# Reshaping a two-helix binder on phosphoribosylformylglycinamidine synthase

The surface this binder covers is a patchwork of helices, strands and loops, with hydrophobic stretches lying beside a group of acidic side chains. It belongs to phosphoribosylformylglycinamidine synthase from Gammaproteobacteria, and the sequence used may be just one domain of the enzyme. The binder is a 70-residue miniprotein that lays two helices across it.

Target sequence: MEDVRKTVTPQLRTDKGASRLLLIDLGEGKNRLGATALAQVYKQLGDKPADVENANTLKQFFDAMQALVAERKLLAYHDRSDGGLIITLAEMAFAGNCGIEVDISALGDNDLAVLFNEELGAVIQVAESELTAVREILNTHNLLPLTHELGAITTDDRIEIARGNKNYSVKNVPNYVVFGRN

Starting binder: MAYSEEELIQLLLEELVEDLYDAFARNARRFGFSDPSDPETFQELIAPVFKNARRIFRDVARRVRRRFRR

Predicted complex (target, then binder):
């Protein structure tokens, strides 16, 4: 079984039809900010660091990711950890040269905690046509309760993060500018 | 003047995206590459930026904090 990080990249795929972004949240919604990059700078945010809640859950996570790779279900994969969900999403959008639309309403009620916690987990991109099979694999490994649908890629060049009527939005720079078109 | 949490998050996102793009551009100039569709070249360009993401974000957070200290 191949290492997921050696065979699947953070680069979002725009050439595989309709797809979805899922978060597998090994922090179980605790969204702890202690010892994060944000907390180190601001010093007044959260006092509880991210932790491994259950070593068995981490093993289940690795086994599930290997199963998804073996079944060729992953279009893209990026660990959450350093800098939190917002870094993960921004890097995936940069790598994919595409926009994203995500909704964070299901992840907790504090936007700072949701976006910047460094709890373990990952964001994955999966084909919409494979979503049922992917959820079944995650359920087999006891990860379905920790799995949240975030949203999808878009064809515009914006990173959109929503909660109800709130929206955080920034223009993504086309990677031909980044990769030396000039 | 005080900034709301929403304003803080929006500014952090804007500054982060800008700094990530700058880091990608600097790394791309090092390799002289212009075609992101080549998987091997893409991996060489992007991986060092991902490895430095925490430092990039800390620099962003410090810059934003200085703007928020009113």
């Amino acid at each position: 079984m191949e290492d997921v990080r050696k065979t699947v990249t953070p680069q979002l795929r725009t050439d595989k039809g309709a797809s979805r972004l899922l978060l597998i949240d090994l922090g179980e919604g605790k969204n702890r900010l202690g010892a994060t990059a944000l907390a180190q700078v601001y010093k007044q945010l959260g006092d509880k660091p991210a932790d491994v809640e259950n070593a068995n859950t981490l093993k289940q996570f690795f086994d599930a990711m290997q199963a998804l790779v073996a079944e060729r279900k992953l279009l893209a994969y990026h660990d959450r950890s350093d800098g939190g969900l917002i870094i993960t999403l921004a890097e995936m959008a940069f790598a994919g040269n595409c926009g994203i639309e995500v909704d964070i309403s299901a992840l907790g009620d504090n936007d700072l905690a949701v976006l910047f916690n460094e709890e373990l987990g990952a964001v994955i991109q999966v084909a919409e046509s494979e979503l049922t099979a992917v959820r079944e694999i995650l359920n087999t490994h006891n990860l379905l309760p920790l799995t949240h649908e975030l949203g999808a890629i878009t064809t515009d060049d914006r990173i959109e993060i929503a909660r109800g009527n709130k929206n955080y939005s920034v223009k993504n720079v086309p990677n031909y500018v980044v990769f030396g078109r000039n | 003047m005080a900034y709301s949490e929403e304003e803080l998050i929006q500014l952090l996102l804007e500054e982060l995206v800008e700094d990530l793009y700058d880091a990608f551009a600097r790394n791309a100039r090092r390799f002289g590459f212009s075609d992101p569709s080549d998987p091997e070249t893409f991996q060489e360009l992007i991986a060092p930026v991902f490895k430095n993401a925490r430092r990039i974000f800390r620099d962003v957070a410090r810059r934003v904090r200085r703007r928020f200290r009113r």

All structures and effects described here come from computational predictions compared with one another, and none is measured. Each round mutates the current lead, the best design so far, which is initially the starting binder. Mutations always refer to binder residues.

## The two helices and their connecting loop

Round 1 makes L12M and F50M. In the first helix, L12 rests on the target's F116; in the second, F50 lies against the target's P10 and E91. Computed binding is essentially unchanged, and the starting binder remains the lead. Both methionines keep these partners, and M50 adds the target's H78, so a flexible hydrophobic chain seems an adequate substitute.

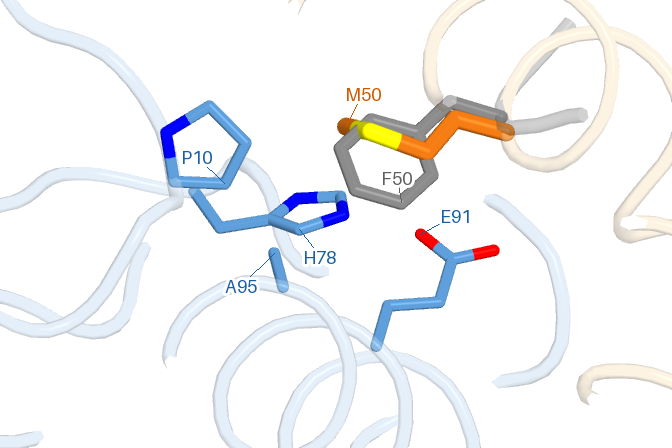
F50M beside the target's P10, H78, E91 and A95, with the old side chain gray, the new one orange and target residues blue. Only one of the repeated predictions is pictured each time, with dashes for its possible hydrogen bonds; the description keeps to bonds found in a majority of the models.

Round 2 combines L8F, L13P and F33Y. L8 touches the target's L112, L13 sits among its I86, Y168 and V170, and the binder's loop residue F33 meets its F179. The variant ranks far lower. No reliable bound arrangement emerges, so there are no new contacts to read. Proline is the natural suspect, because it lacks the backbone NH that a helix needs for hydrogen bonding.

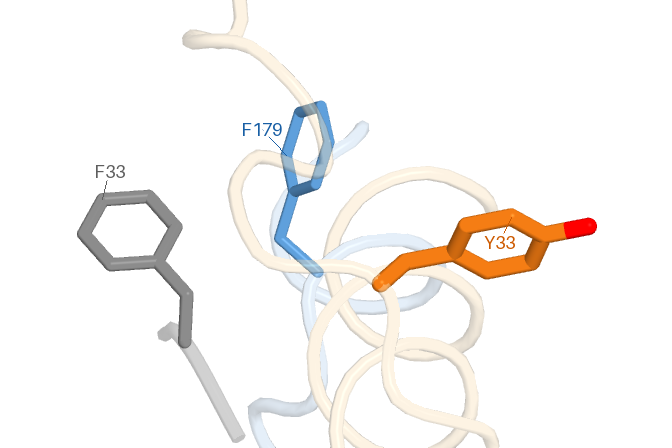
F33Y near the target's F179, with the variant laid onto the earlier design's pose.

Round 3 brings V17E, P36A and F50Y. V17 contacts the target's V170, P36 its N175 and F179, and F50 its P10 and E91. Computed binding goes down. E17 gains a hydrogen bond to the backbone of target V173, but A36 has no stable partner and Y50 only grazes the surface. Lost packing, or a charge placed among valines, may outweigh the new bond.

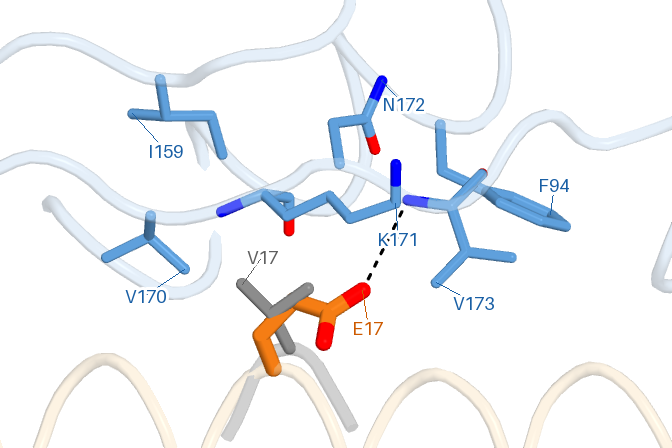
V17E among the target's V170, K171, N172 and V173.

## The second helix and the acidic patch

Round 4 introduces F42R and A53R. F42 lies on the target's Q11 and A95, while A53 scarcely reaches its I87 and E91. This design ranks higher and becomes the current lead. R42 hydrogen-bonds to the backbone of target F94 and A95. R53 forms a salt bridge with target E91 and hydrogen-bonds to H78, S81, T88 and the backbone of D82 and G84. Arginine's reach and hydrogen-bond donors plausibly suit these oxygen-rich sites, although the two mutations share the credit.

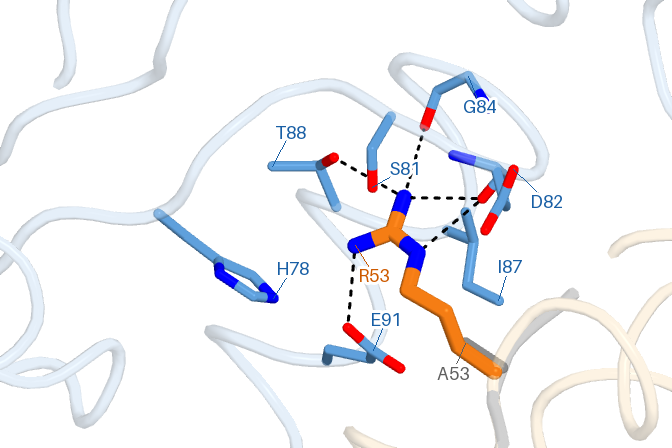
A53R with the target's H78, S81, D82, T88 and E91.

Round 5 tries I9L, F50Q and A61I. I9 nestles against the target's D111, L112, F116 and Y168, F50 covers its P10, H78, E91 and A95, and A61 touches its V41. Computed binding falls. I61 adds the target's L38 and Y42, but L9 loses L112 and Q50 makes only faint contact. The added bulk at 61 apparently cannot offset thinner packing elsewhere.

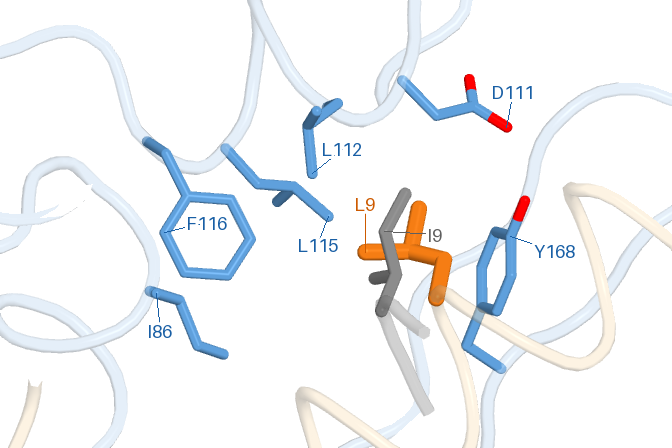
I9L beside the target's D111, L112, F116 and Y168.

Round 6 makes Q10L, F24E and R53Q. Q10 hydrogen-bonds to the backbone of target S169, F24 lies on target F94 and F179, and R53 holds its polar network around target E91. The ranking hardly moves, and the lead stays. Q53 merely rests on E91, while L10 finds target Y168 and E24 hydrogen-bonds to target Y176. These gains may compensate, or the R53 network may matter less than its appearance suggests.

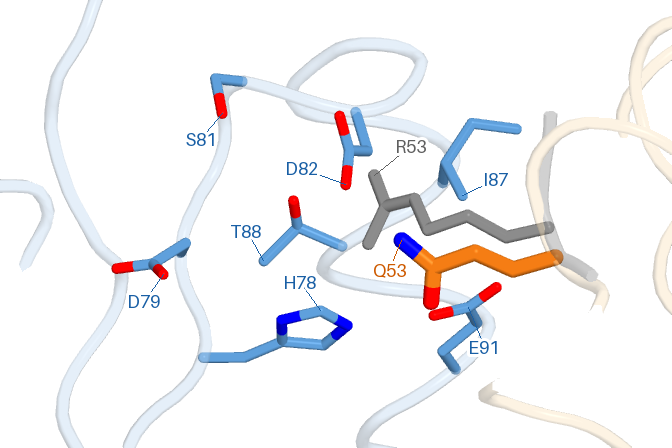
R53Q near the target's H78, S81, D82 and E91.

Round 7 pairs S34A with F57L. S34, in the binder's loop, has no lasting target contact, whereas F57 fits against the target's A37, L38, G83 and F116. The pair ranks lower. A34 also stays clear of the target, and L57 no longer reaches L38. The likeliest reading is that leucine underfills a space suited to the aromatic ring.

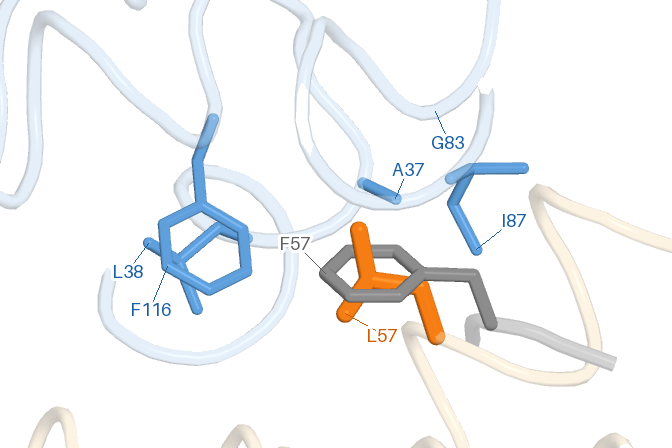
F57L among the target's A37, L38, G83 and F116.

## Along the first helix

Round 8 installs L13F, L20F and R65Y. L13 contacts the target's I86, Y168 and V170, L20 its A90 and E91, and R65 its V41 and Y42, with a hydrogen bond to the V41 backbone. Computed binding goes down. F13 extends to target I159 and I161, and F20 to I87 and F94, yet Y65 lacks the bond to V41 and both R42 and R53 lose hydrogen bonds. Larger rings may shift the binder enough to disturb its polar contacts.

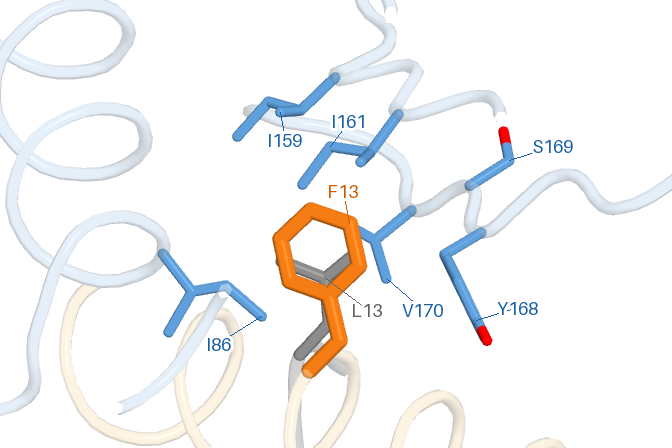
L13F against the target's I86, I159, I161, Y168 and V170.

Round 9 consists of E5D and F24I. E5 touches the target's L112 and sits near the like-charged D111, while F24 spans target F94 and F179. The result ranks below the lead. D5 still touches L112, but I24 retains only F94. A short, branched side chain may cover this aromatic surface less well than a ring does.

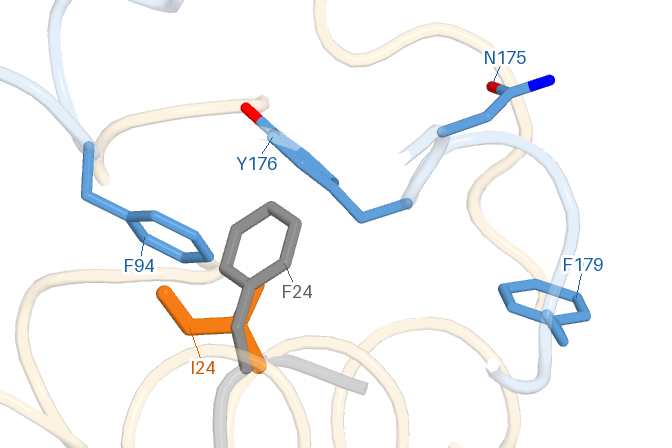
F24I near the target's F94 and F179.

Round 10 applies E5Q, E14I and L16M. E5 again starts by the target's D111 and L112, E14 lies on its V170, and L16 on its I87 and A90. Computed binding drops. Q5 removes the like-charge pairing and hydrogen-bonds to target N110, and I14 keeps V170, but M16 and the binder's L20 both lose target A90. Looser packing in mid-helix could be responsible, though the contacts do not settle it.

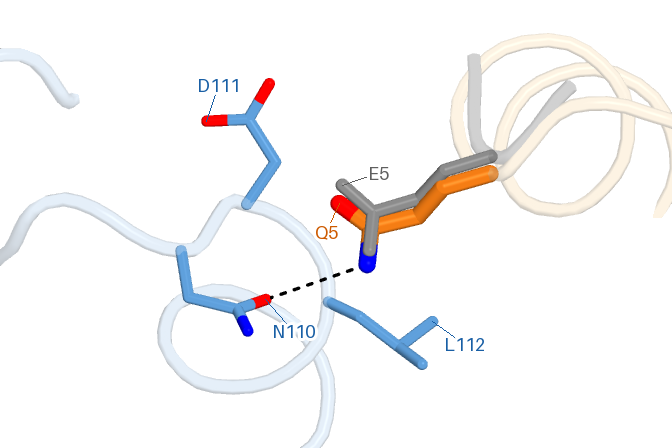
E5Q beside the target's N110, D111 and L112.

## Around the target's P10, E91 and F94

Round 11 makes P36L, Q43L and F50Y. P36 has no steady partner in the current lead, Q43 touches the target's T9, and F50 covers its P10, H78, E91 and A95. Computed binding goes up, and this design takes over as lead. L43 spreads across target T9, P10 and Q11, while L36 only brushes N97 and Y50 only brushes S81 and E91. The binder's L13 also gains target L115 and F116. Leucine packing at 43 is an attractive but unisolated explanation; F50Y also appeared in the lower-ranked round 3, so its own value is unclear.

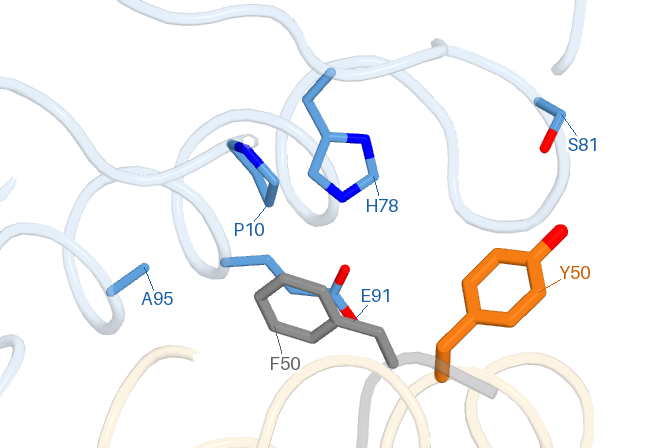
F50Y with the target's P10, H78, S81 and E91.

Round 12 swaps isomers with L20I and I46L. L20 rests on the target's A90, and I46 on its P10, E91 and A95. The variant ranks lower. L46 keeps the same partners, but I20 leaves A90 and hardly reaches target I87. Where a side chain branches seems to matter even when its size is unchanged.

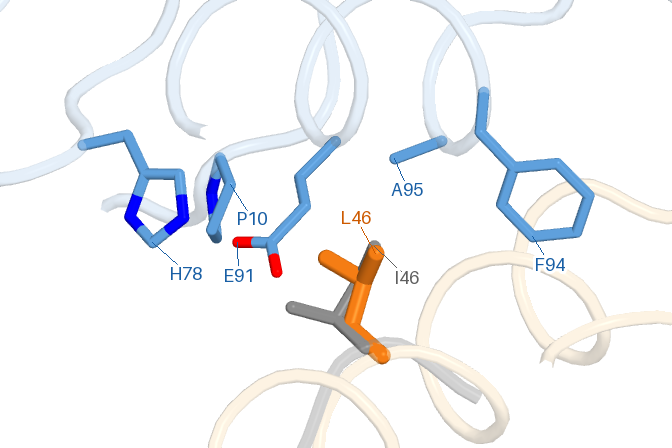
I46L beside the target's P10, E91 and A95.

Round 13 tests E14D and L16Q. E14 contacts the target's V170, and L16 its I86 and I87. Computed binding holds level, so the lead is kept. D14 makes only glancing contact, Q16 moves to target F116, and the binder's V17 picks up target A90. Small rearrangements appear to absorb these polar substitutions.

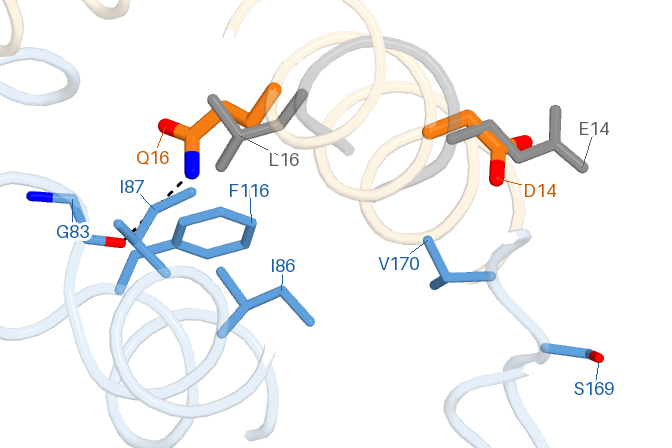
L16Q and E14D near the target's I86, I87, F116 and V170.

Round 14 joins F24Q, D35S and I46L. F24 packs against the target's E91 and F94, D35 has no regular contact, and I46 meets target P10, E91 and A95. Computed binding goes down sharply. Q24 keeps only F94, L46 loses A95, S35 stays unengaged, and the binder's Y21 loses its hydrogen bond to the F94 backbone. Several losses in one region may compound. Since glutamate at 24 passed in round 6, polarity alone is an unlikely explanation.

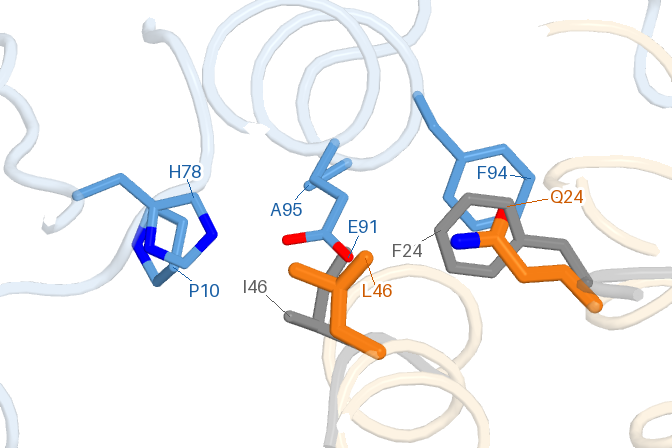
I46L and F24Q around the target's P10, E91, F94 and A95.

## The hydrophobic patch at the target's F116

Round 15 makes L12E and R58Q. L12 contacts the target's L38 and F116, while R58 skims its A37, Q40 and V41. The design ranks lower. Q58 packs more closely and hydrogen-bonds to target Q40, but E12 loses L38. A carboxylate probably fits poorly on this nonpolar patch, where methionine was tolerated.

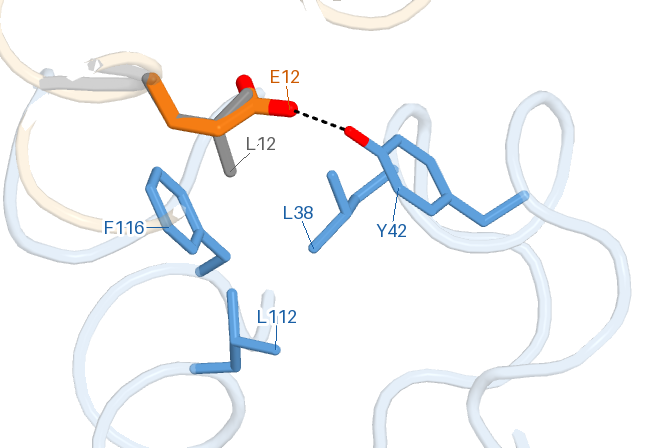
L12E beside the target's L38 and F116.

Round 16 carries L12F, L13A and Y50I. L12 lies on the target's L38 and F116, L13 is surrounded by its I86, L115, F116, I161, Y168 and V170, and Y50 lightly touches its S81 and E91. Computed binding declines. F12 preserves its partners, I50 has no consistent contact, and A13 reaches only I86. Emptying the hydrophobic pocket around position 13 is the most plausible cost.

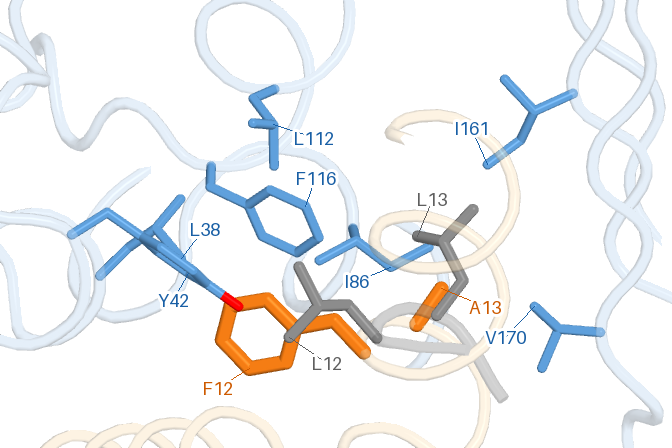
L13A and L12F among the target's L38, I86, F116, I161 and V170.

## The edge at the target's A95 and N97

Round 17 brings F24M, L36M and R42Y. F24 contacts the target's E91 and F94, L36 grazes its N97, and R42 hydrogen-bonds to N97 and the F94 backbone. The variant ranks much lower. M24 keeps only F94, M36 meets target A95 and F179, and Y42 of the binder lies on target P10 and A95 without arginine's hydrogen bonds. The binder's Y21 again loses its bond to F94, suggesting that new packing cannot replace the polar anchoring here.

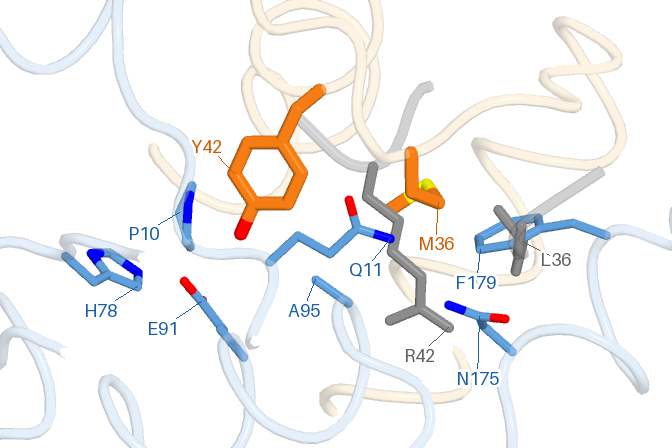
R42Y and L36M near the target's P10, A95 and F179, with the old binder laid onto the new pose.

## What this target wants from a binder

The best design is the lead from round 11, carrying P36L, F42R, Q43L, F50Y and A53R. It ranks far higher than the starting binder, and its interface is predicted with confidence.

Final binder: MAYSEEELIQLLLEELVEDLYDAFARNARRFGFSDLSDPETRLELIAPVYKNRRRIFRDVARRVRRRFRR

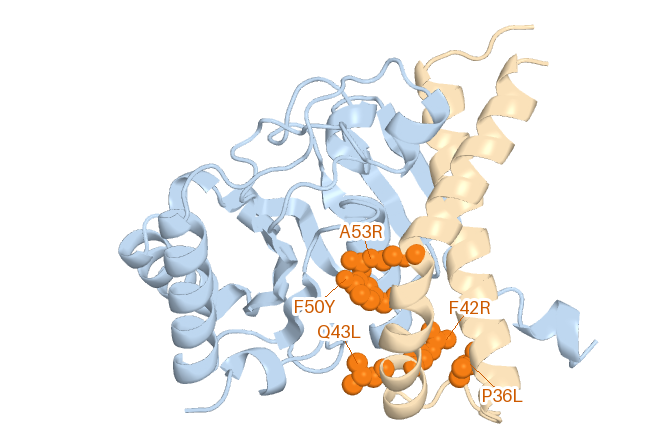
The whole final complex, with the target pale blue, the binder pale orange and side chains that differ from the start as orange spheres.

On the first helix, the predictions favor medium-sized hydrophobic residues: I9, L12 and L13 over the target surface around F116 and Y168, followed by V17 and L20. They also favor the binder's aromatic Y21 and F24 beside target F94, with Y21 hydrogen-bonding to the backbone.

On the second helix, they favor R42 at the target's F94 backbone and N97, L43 and I46 over its P10, and the ring of F57 by its L38 and F116. R53 suits the polar site at target S81 and D82, although one glutamine variant ranks about level. The binder's R54 pairs with target D82, and R65 holds the V41 backbone. Positions 14, 16 and 50 show some latitude.

Because every round changes several residues, single-position preferences remain inferences. The predictions argue against proline within the first helix, shrinking 13 or 57, placing a charge at 12 or 17, crowding 13 and 20 with rings, and giving up hydrogen bonds around the target's F94 in exchange for packing.